Side-chain swaps in a minibinder against a CBS domain-containing protein

An arginine stood out at the target site, placing a long, positively charged side chain beside a hydrophobic patch of leucine and alanine on the same helix. The target was a CBS domain-containing protein from unclassified Acidobacteriota, and the binder was a helical minibinder of 71 residues. Nothing here was measured; all structures and outcomes were computed predictions.

Target sequence: MEAYISSVTAKRSTKQSSAGFCRRFRMSEETLVKDVMSSPVITISAQSELLDVALLMRQSGIRHVLVMEGERLVGVLTDRDMQRCAPSRLVPITQEEYNAVFENTSVERVMTRDPRTIQPQAKLLDAIAAFQEMRHGCLPVVDAGRVVGILTRWDLLEAFRQTLLGLPISRPASLQR

Starting binder sequence: MDERFIEDFRNYPDIDDPLDVALLRRWVRLQVRFGRFDESFLDGLAPEVQEIIREEREAVLREMRERRRRQ

Modelled complex:
């Protein structure tokens, strides 16, 4: 009997514990970047002060920021980039010395330049393949030369979580990490 | 808005992280400079956090008065 939880159930069984709700949501090879991406996206000028960007990221609860020169995407800045430029906690320094590191370090020196991008109509599988090749977890989404969103590993995990819970895959109404 | 930032210090009252101190001082300066500082920001904060905020506020107000004198 258990072996024959089966014809519809076998398809459910091959879909394992998530069978019924995975079917309804169709996270599949046809899923597009725009179906999962975060938009609108927070951007900053390449001329921004690094400490002000760190504050923005903390206030907004975001981990990735796109860096612009006018309308042109020139980089990506992350919370890990901030950590890399910060003095080690193992080094005894004054608060003023610590602050000076951020005040004297430009966004341009810290950001990842000329990031790989993707189009909103691209398949999500192509984005996943790109993430597997990259050290960074962020793909700016560009359409006709304009930044229209951002796709992060967090967005992929959230889409997967929604699929496992039997929820429809939906774009966030606000910015994502 | 800006209250989201200060809520972190209400929920996690240990201010030993020098980045958090740098961010707190910068945030206070922005609130004072743009006329958005509210005494209620201090509610529920540990005394050492309140002291940092008061100290930075006074520094900004002093700078603003001196700037006006030179103009």
């Amino acid at each position: 009997m258990e072996a024959y939880i089966s014809s519809v159930t076998a398809k459910r069984s091959t879909k394992q514990s998530s069978a019924g709700f995975c079917r309804r949501f169709r996270m599949s090879e046809e899923t597009l970047v725009k179906d999962v991406m975060s938009s609108p996206v927070i951007t900053i000028s390449a001329q921004s002060e690094l400490l002000d960007v760190a504050l923005l990221m903390r206030q907004s609860g975001i981990r990735h920021v796109l860096v612009m020169e006018g309308e042109r995407l020139v980089g990506v800045l992350t919370d890990r980039d901030m950590q890399r430029c910060a003095p080690s906690r193992l080094v005894p320094i004054t608060q003023e010395e610590y602050n000076a590191v951020f005040e004297n370090t430009s966004v341009e020196r810290v950001m990842t330049r000329d990031p790989r991008t993707i189009q909103p109509q691209a398949k999500l599988l192509d984005a996943i393949a790109a993430f597997q090749e990259m050290r960074h977890g962020c793909l700016p989404v560009v359409d006709a030369g304009r930044v229209v969103g951002i796709l992060t590993r967090w967005d992929l995990l959230e889409a997967f979580r929604q699929t496992l819970l039997g929820l429809p895959i939906s774009r966030p109404a606000s910015l994502q990490r | 808005m800006d209250e989201r930032f200060i809520e972190d210090f209400r929920n996690y009252p240990d201010i030993d992280d020098p980045l958090d101190v740098a961010l707190l001082r910068r945030w206070v300066r922005l609130q004072v400079r743009f006329g958005r500082f509210d005494e209620s920001f201090l509610d529920g904060l540990a005394p050492e956090v309140q002291e940092i905020i008061r100290e930075e506020r006074e520094a900004v107000l002093r700078e603003m008065r001196e700037r006006r004198r030179r103009q």

In the starting model, binder Asp20 formed a salt bridge with that arginine, target Arg58, while binder Phe5 and Leu23 rested against it. The binder's second helix covered the patch formed by target Leu51, Ala54 and Leu55. Each trial was compared with the best design so far, called the template, which was initially the starting binder. All swaps were in the binder.

Trial 1. The predicted verdict on isoleucine in place of Ala22 and tyrosine in place of Leu23 was greatly reduced binding. Both original residues had touched target Leu51, and the leucine had also reached target Ala54, Leu55 and Arg58. The variant could not be placed reliably on the target. Two larger side chains may have crowded this patch, although neither was tested alone.

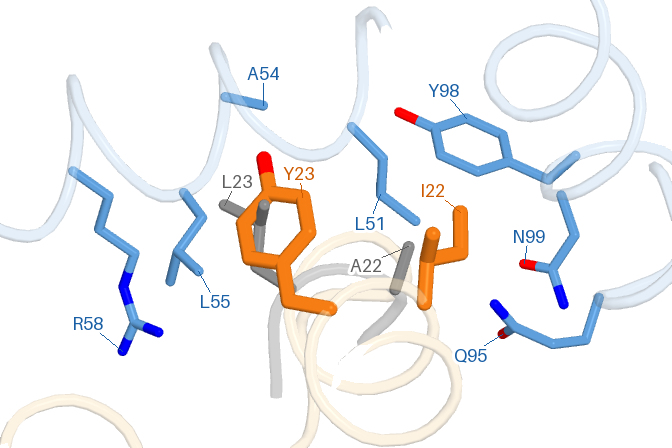
Ile22 and Tyr23 near target Leu51, Ala54, Leu55 and Arg58, with old side chains in gray, new ones in orange and target residues in blue. Throughout, dashed lines are the polar contacts of just the one model drawn; the discussion ignores those that don't recur across predictions.

Trial 2. With alanine in place of Asp17 and glycine in place of Ala22, predicted binding weakened sharply. No dependable arrangement of the complex emerged. Alanine could not replace the aspartate's salt bridge to target Arg89, and glycine lacked the methyl group that had met target Leu51. Glycine may also have destabilized the second helix.

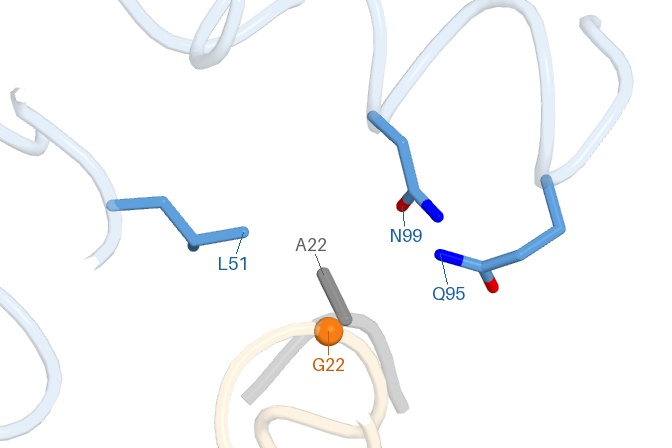
Glycine in place of Ala22, overlaid on the template's pose near target Leu51, Gln95 and Asn99.

Trial 3. The binder was altered by tyrosine in place of Phe5 and isoleucine in place of Pro18. Its predicted grip was thereby greatly loosened, and its position became uncertain. The phenylalanine had lain against target Leu55, Arg58 and Gln59, while the proline had touched target Tyr98 and hydrogen-bonded through its backbone to target Gln95. The added hydroxyl may have fitted poorly, or the second helix may have depended on a rigid proline at its start.

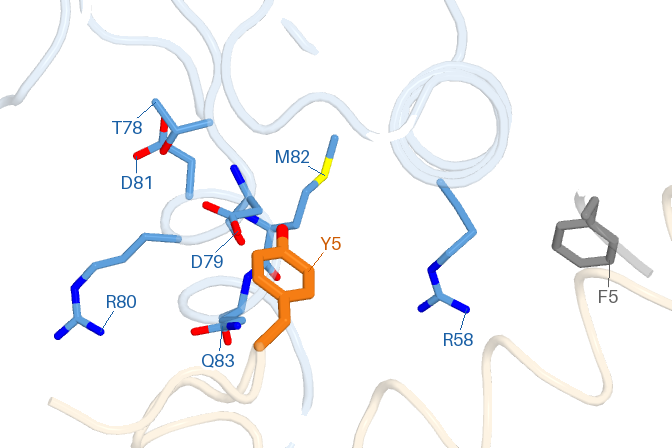
Tyrosine in place of Phe5, overlaid on the template's pose, with target Arg58 and Thr78 through Gln83.

Trial 4. The sequence containing tryptophan in place of Asp2, leucine in place of Arg4, glutamine in place of Asp17 and tyrosine in place of Ala22 was predicted to bind far more loosely. The first three positions had supplied hydrogen bonds to target Gln59 and the Ser60 backbone, and the salt bridge to target Arg89. Weakening those links or forcing a ring against target Leu51 could explain the result, but no trustworthy model was available to separate them.

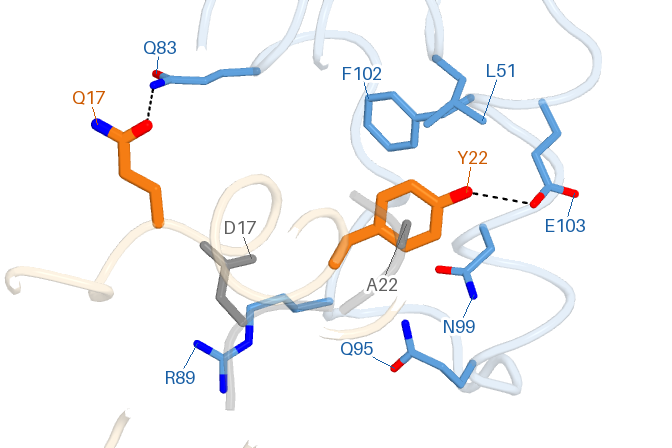
Tyr22 and Gln17 of the variant, with target residues including Leu51, Arg89, Gln95 and Phe102.

Trial 5. For leucine in place of Phe5 and tyrosine in place of Arg26, the computed verdict was reduced binding. The leucine kept contact with target Arg58 but no longer reached target Leu55 or Gln59. The tyrosine touched target Leu51 and Asp52 and hydrogen-bonded to the latter, whereas the arginine had formed salt bridges with both target Glu49 and Asp52. Binder Leu23 also slipped off target Leu51. These losses apparently outweighed new contacts from binder Asp2 and Arg4 to target Gln59.

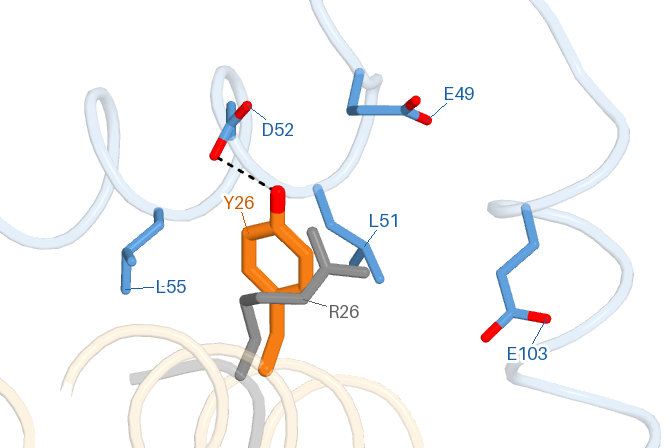
Tyrosine in place of Arg26, near target Glu49, Leu51 and Asp52.

Trial 6. With methionine in place of Arg4 and isoleucine in place of Asp17, modelled binding fell steeply. The variant had no well-defined placement. Nonpolar side chains could not reproduce the arginine's hydrogen bond to the target Ser60 backbone or the aspartate's pairing with target Arg89, and either loss may have mattered.

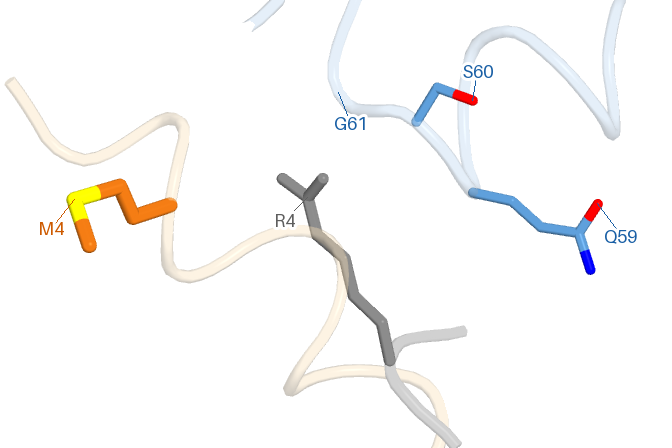
Methionine in place of Arg4, overlaid on the template's pose near target Gln59, Ser60 and Gly61.

Trial 7. The binder received arginine in place of Asp20 and glutamate in place of Leu23. Its expected grip became much looser, and no reliable complex was obtained. The first swap put a positive charge where the aspartate had paired with target Arg58, and the second put a carboxylate where the leucine had covered the hydrophobic patch. Repulsion and the cost of burying a charge were both plausible causes.

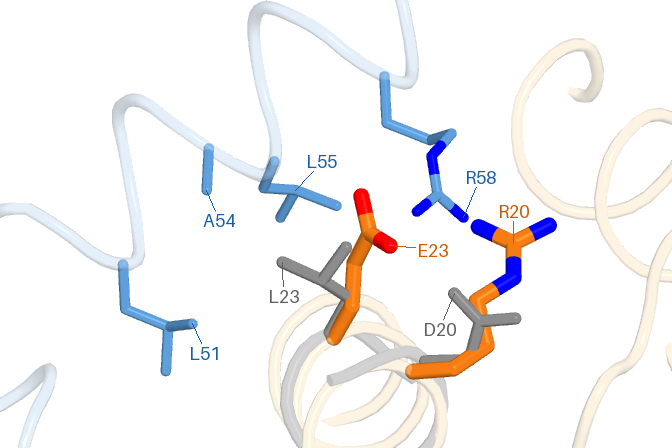
Arg20 and Glu23 of the variant, overlaid on the template's pose near target Leu51, Ala54, Leu55 and Arg58.

Trial 8. The sequence containing serine in place of Pro18 and arginine in place of Leu23 bound far more loosely in the prediction. Its contacts could not be assigned with confidence. Serine lacked the ring that had met target Tyr98, and arginine probably suited neither the hydrophobic patch nor the like charge of target Arg58.

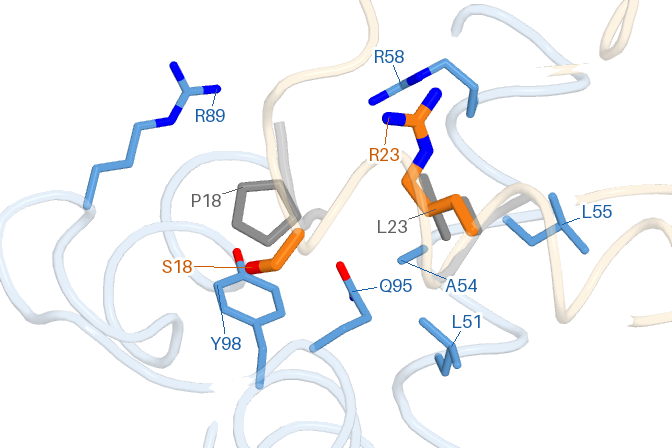
Ser18 and Arg23 of the variant, overlaid on the template's pose near target Leu55, Arg58, Gln95 and Tyr98.

Trial 9. The predicted verdict on glutamate in place of Asp8 and arginine in place of Ala59 was improved binding. The aspartate had only grazed target Arg58, whereas glutamate, longer by one methylene group, formed a salt bridge with it. Binder position 59, in the third helix, made no consistent target contact before or after. The extra reach was the likelier explanation, although the trial did not isolate it. Both swaps entered the template.

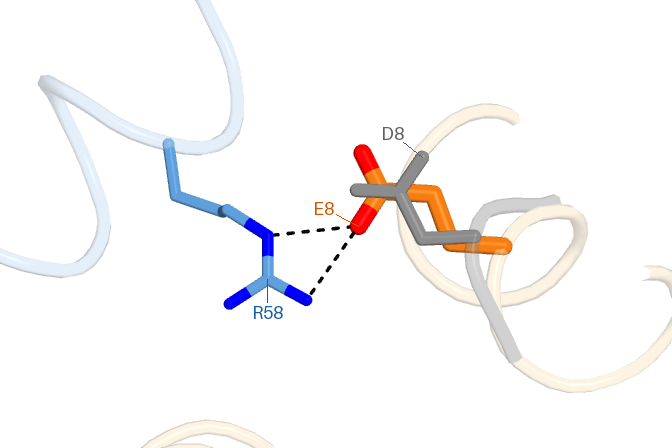
Glutamate in place of Asp8, beside target Arg58.

Trial 10. With histidine in place of both Phe5 and Ala22, predicted binding weakened greatly. The model left the binder's position unresolved. Histidine was more polar than the phenyl ring that had rested on target Leu55, Arg58 and Gln59, and much bulkier than the alanine beside target Leu51, so it may have fitted neither location.

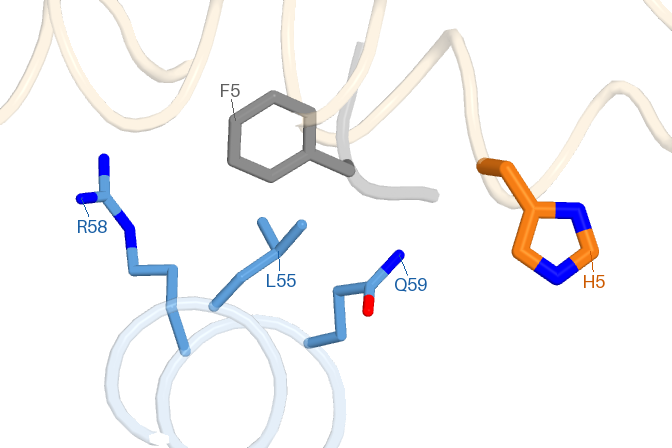
Histidine in place of Phe5, overlaid on the template's pose near target Leu55, Arg58 and Gln59.

Trial 11. The binder was altered by serine in place of Asn11 and methionine in place of Leu45. Its predicted grip stayed about as it was. Neither position, one in the first helix and the other in a loop, engaged the target steadily before or after. The swaps were not carried forward.

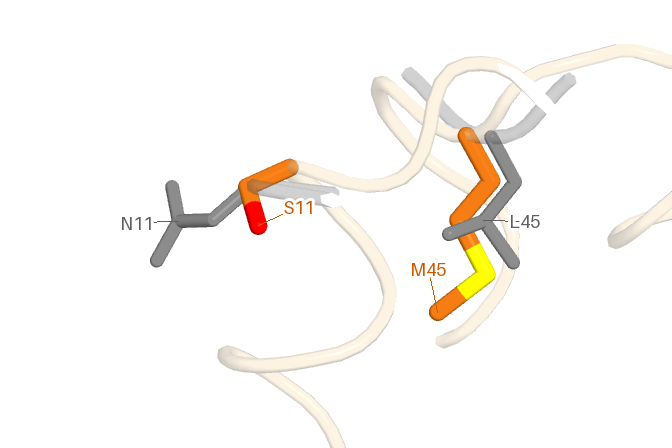
Serine in place of Asn11 and methionine in place of Leu45, with no target residue close enough to draw.

Trial 12. The sequence containing tyrosine in place of Leu23 and threonine in place of Arg26 was computed to bind far more loosely. No credible bound arrangement was found. Tyrosine may again have been too bulky for the hydrophobic patch, while the short, neutral threonine could not retain the salt bridges to target Glu49 and Asp52.

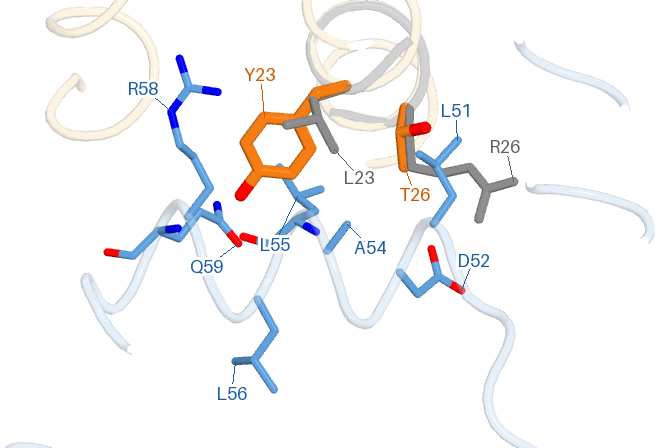
Tyr23 and Thr26 of the variant, overlaid on the template's pose near target Leu51, Asp52, Leu55 and Arg58.

Trial 13. For serine in place of Met1 and isoleucine in place of Leu23, the modelled verdict was improved binding. The methionine had made no lasting contact, but serine hydrogen-bonded to the backbone of target Gln59. Isoleucine retained target Ala54, Leu55 and Arg58 while giving up target Leu51. Elsewhere, binder Arg26 gained a salt bridge to target Glu103, and binder Glu8 lost its bridge to target Arg58. The new terminal bond, the differently branched side chain or both may have helped. Both swaps were kept.

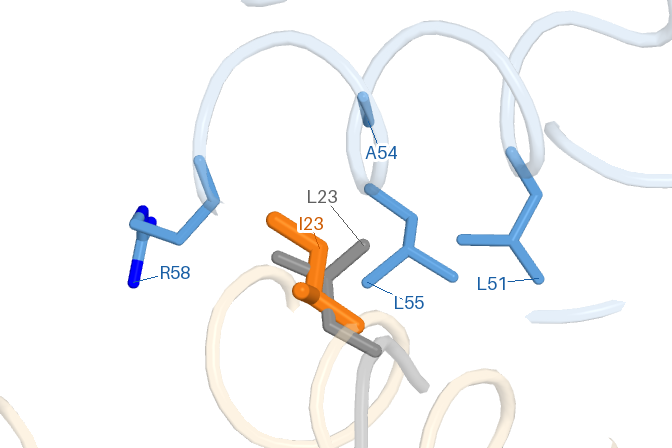
Isoleucine in place of Leu23, near target Leu51, Ala54, Leu55 and Arg58.

Trial 14. With leucine in place of Phe9, serine in place of Asn11, phenylalanine in place of Trp27 and asparagine in place of Leu30, predicted binding improved. Binder Leu30 had merely brushed target Leu55, whereas asparagine hydrogen-bonded to target Asp52, suggesting that a polar group suited this acidic edge. Phenylalanine preserved the tryptophan's contact with target Leu55 using a smaller ring. Binder position 9 lost its faint touch on target Arg58, and position 11 still had no steady partner. Binder Ser1 gained a backbone-to-backbone hydrogen bond with target Gln59, and binder Arg4 settled against target Gln59 and Gly61, while binder Phe5 left that glutamine. All four swaps entered the template, their separate contributions unknown.

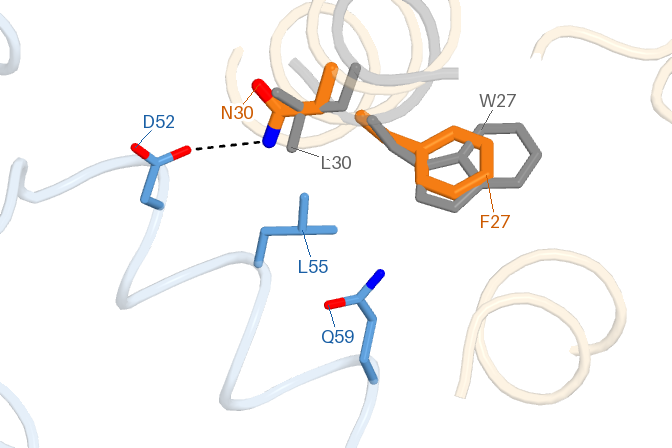
Phenylalanine in place of Trp27 and asparagine in place of Leu30, near target Asp52, Leu55 and Gln59.

Trial 15. The binder received glutamine in place of Glu8, tyrosine in place of Pro18, glutamate in place of Asp20 and tryptophan in place of Ile23. Its computed grip was greatly loosened, with no reliable placement. In the template, binder Glu8 had rejoined Asp20 in pairing with target Arg58, so the swaps neutralized one partner and lengthened the other. The large rings may also have crowded target Tyr98 and the hydrophobic patch.

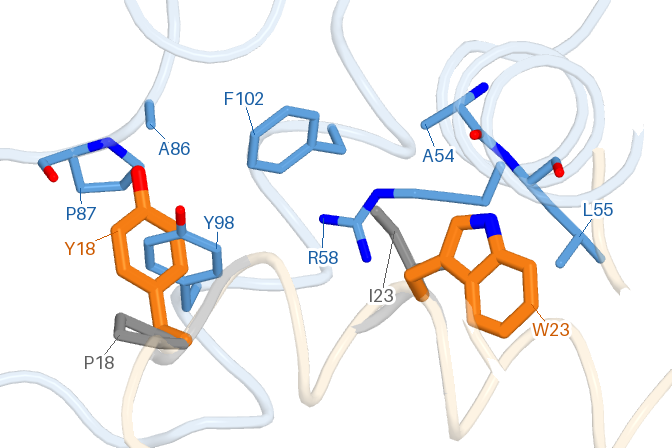
Tyr18 and Trp23 of the variant, overlaid on the template's pose near target Ala54, Leu55, Arg58 and Tyr98.

Trial 16. The sequence containing tryptophan in place of Glu8 and valine in place of Pro18 was predicted to bind much more loosely. Tryptophan lay against target Arg58 but offered no salt bridge. Valine kept the proline's contacts with target Gln95 and Tyr98, and binder Phe5 regained target Gln59. Because contact was largely preserved, the cost may have come from lost charge pairing or lost proline rigidity.

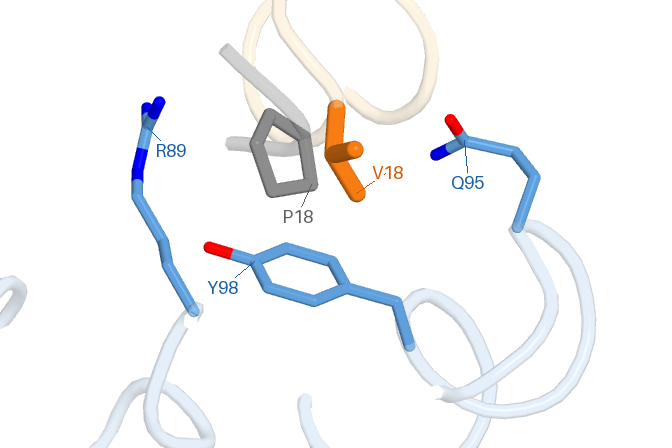
Valine in place of Pro18, near target Arg89, Gln95 and Tyr98.

Trial 17. The predicted verdict on glutamate in place of Phe34 and asparagine in place of Glu48 was greatly reduced binding. These positions, in the second and third helices, had no stable target contacts in either design, so direct contacts did not explain the result. The interface shifted elsewhere: binder Asp2 lost its hydrogen bond to target Gln59 and binder Arg4 left target Gly61, while binder Leu19 and Asp20 gained packing on target Ala54 and Arg58, respectively. An effect on the binder's own fold was possible.

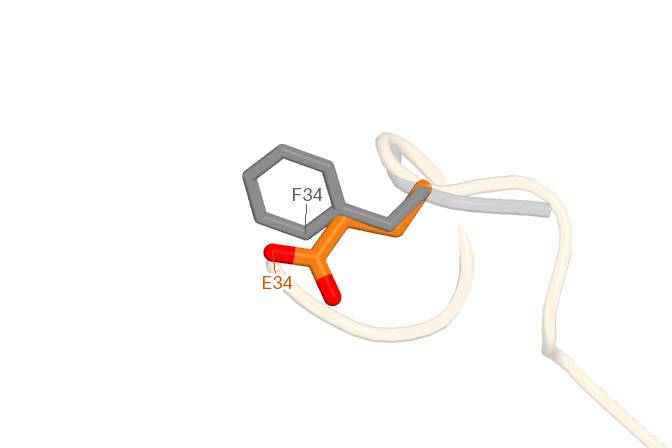
Glutamate in place of Phe34, with the template overlaid on the variant's pose and no target residue close enough to draw.

Trial 18. With leucine in place of Ile23 and alanine in place of Leu45, computed binding weakened sharply. The restored leucine regained target Leu51 and kept target Ala54 and Leu55, but lost target Arg58. Binder Arg4 withdrew from target Gln59 and Gly61, and from the like charge of target Arg177. Position 45 remained without a steady target contact, but shortening it may have disturbed packing within the binder, so the decline could not be assigned to position 23 alone.

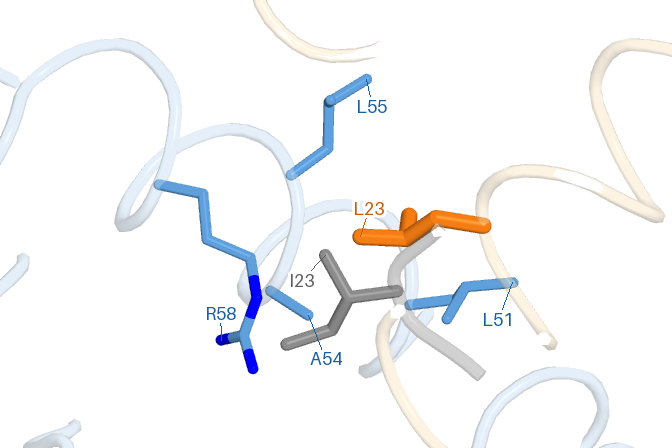
Leucine in place of Ile23, near target Leu51, Ala54, Leu55 and Arg58.

The best design overall was the template produced in trial 14. It carried Ser1, Glu8, Leu9, Ser11, Ile23, Phe27, Asn30 and Arg59, had a confidently modelled interface, and was predicted to bind far better than the starting binder.

Final binder sequence: SDERFIEELRSYPDIDDPLDVAILRRFVRNQVRFGRFDESFLDGLAPEVQEIIREERERVLREMRERRRRQ

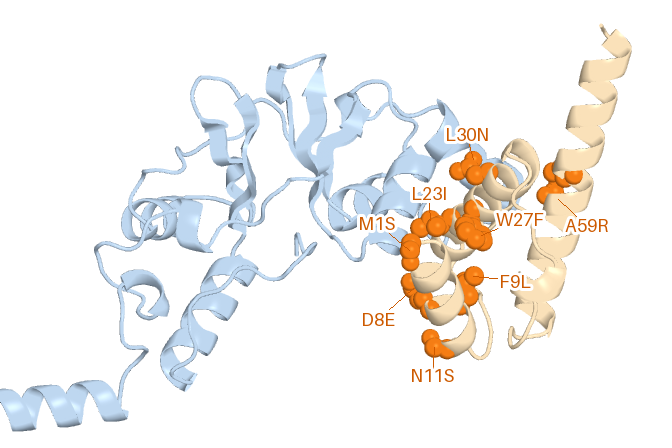
The final complex, with the target in pale blue, the binder in pale orange and side chains that differ from the start as orange spheres.

The predictions favored a closely fitted nonpolar center: a small Ala22 against target Leu51 and Tyr98, an aliphatic Ile23 against target Ala54, Leu55 and Arg58, and the rings of Phe5 and Phe27 on target Leu55. At the start of the binder's second helix, Pro18, Leu19 and Val21 extended this surface over target Gln95, Tyr98 and Phe102.

Around that center, they favored complementary charges and hydrogen bonds. Acidic binder residues at positions 8 and 20 paired with target Arg58, binder Arg26 paired with target Glu49 and Asp52, and binder Asn30 hydrogen-bonded to the same aspartate. In the final model, binder Arg25 and Arg59 both reached target Glu96, while the polar Ser1, Asp2 and Arg4 of the binder held the target segment from Arg58 to Gly61.

The predictions disfavored designs with aromatic or charged residues at binder position 23, glycine or bulky residues at 22, replacements for Phe5 or Pro18, or lost charge partners for target Arg58, Glu49 and Asp52. Changes away from the interface were not always harmless, as the designs with Glu34 or Ala45 showed. Because every trial combined swaps, these preferences remained inferences from groups of changes.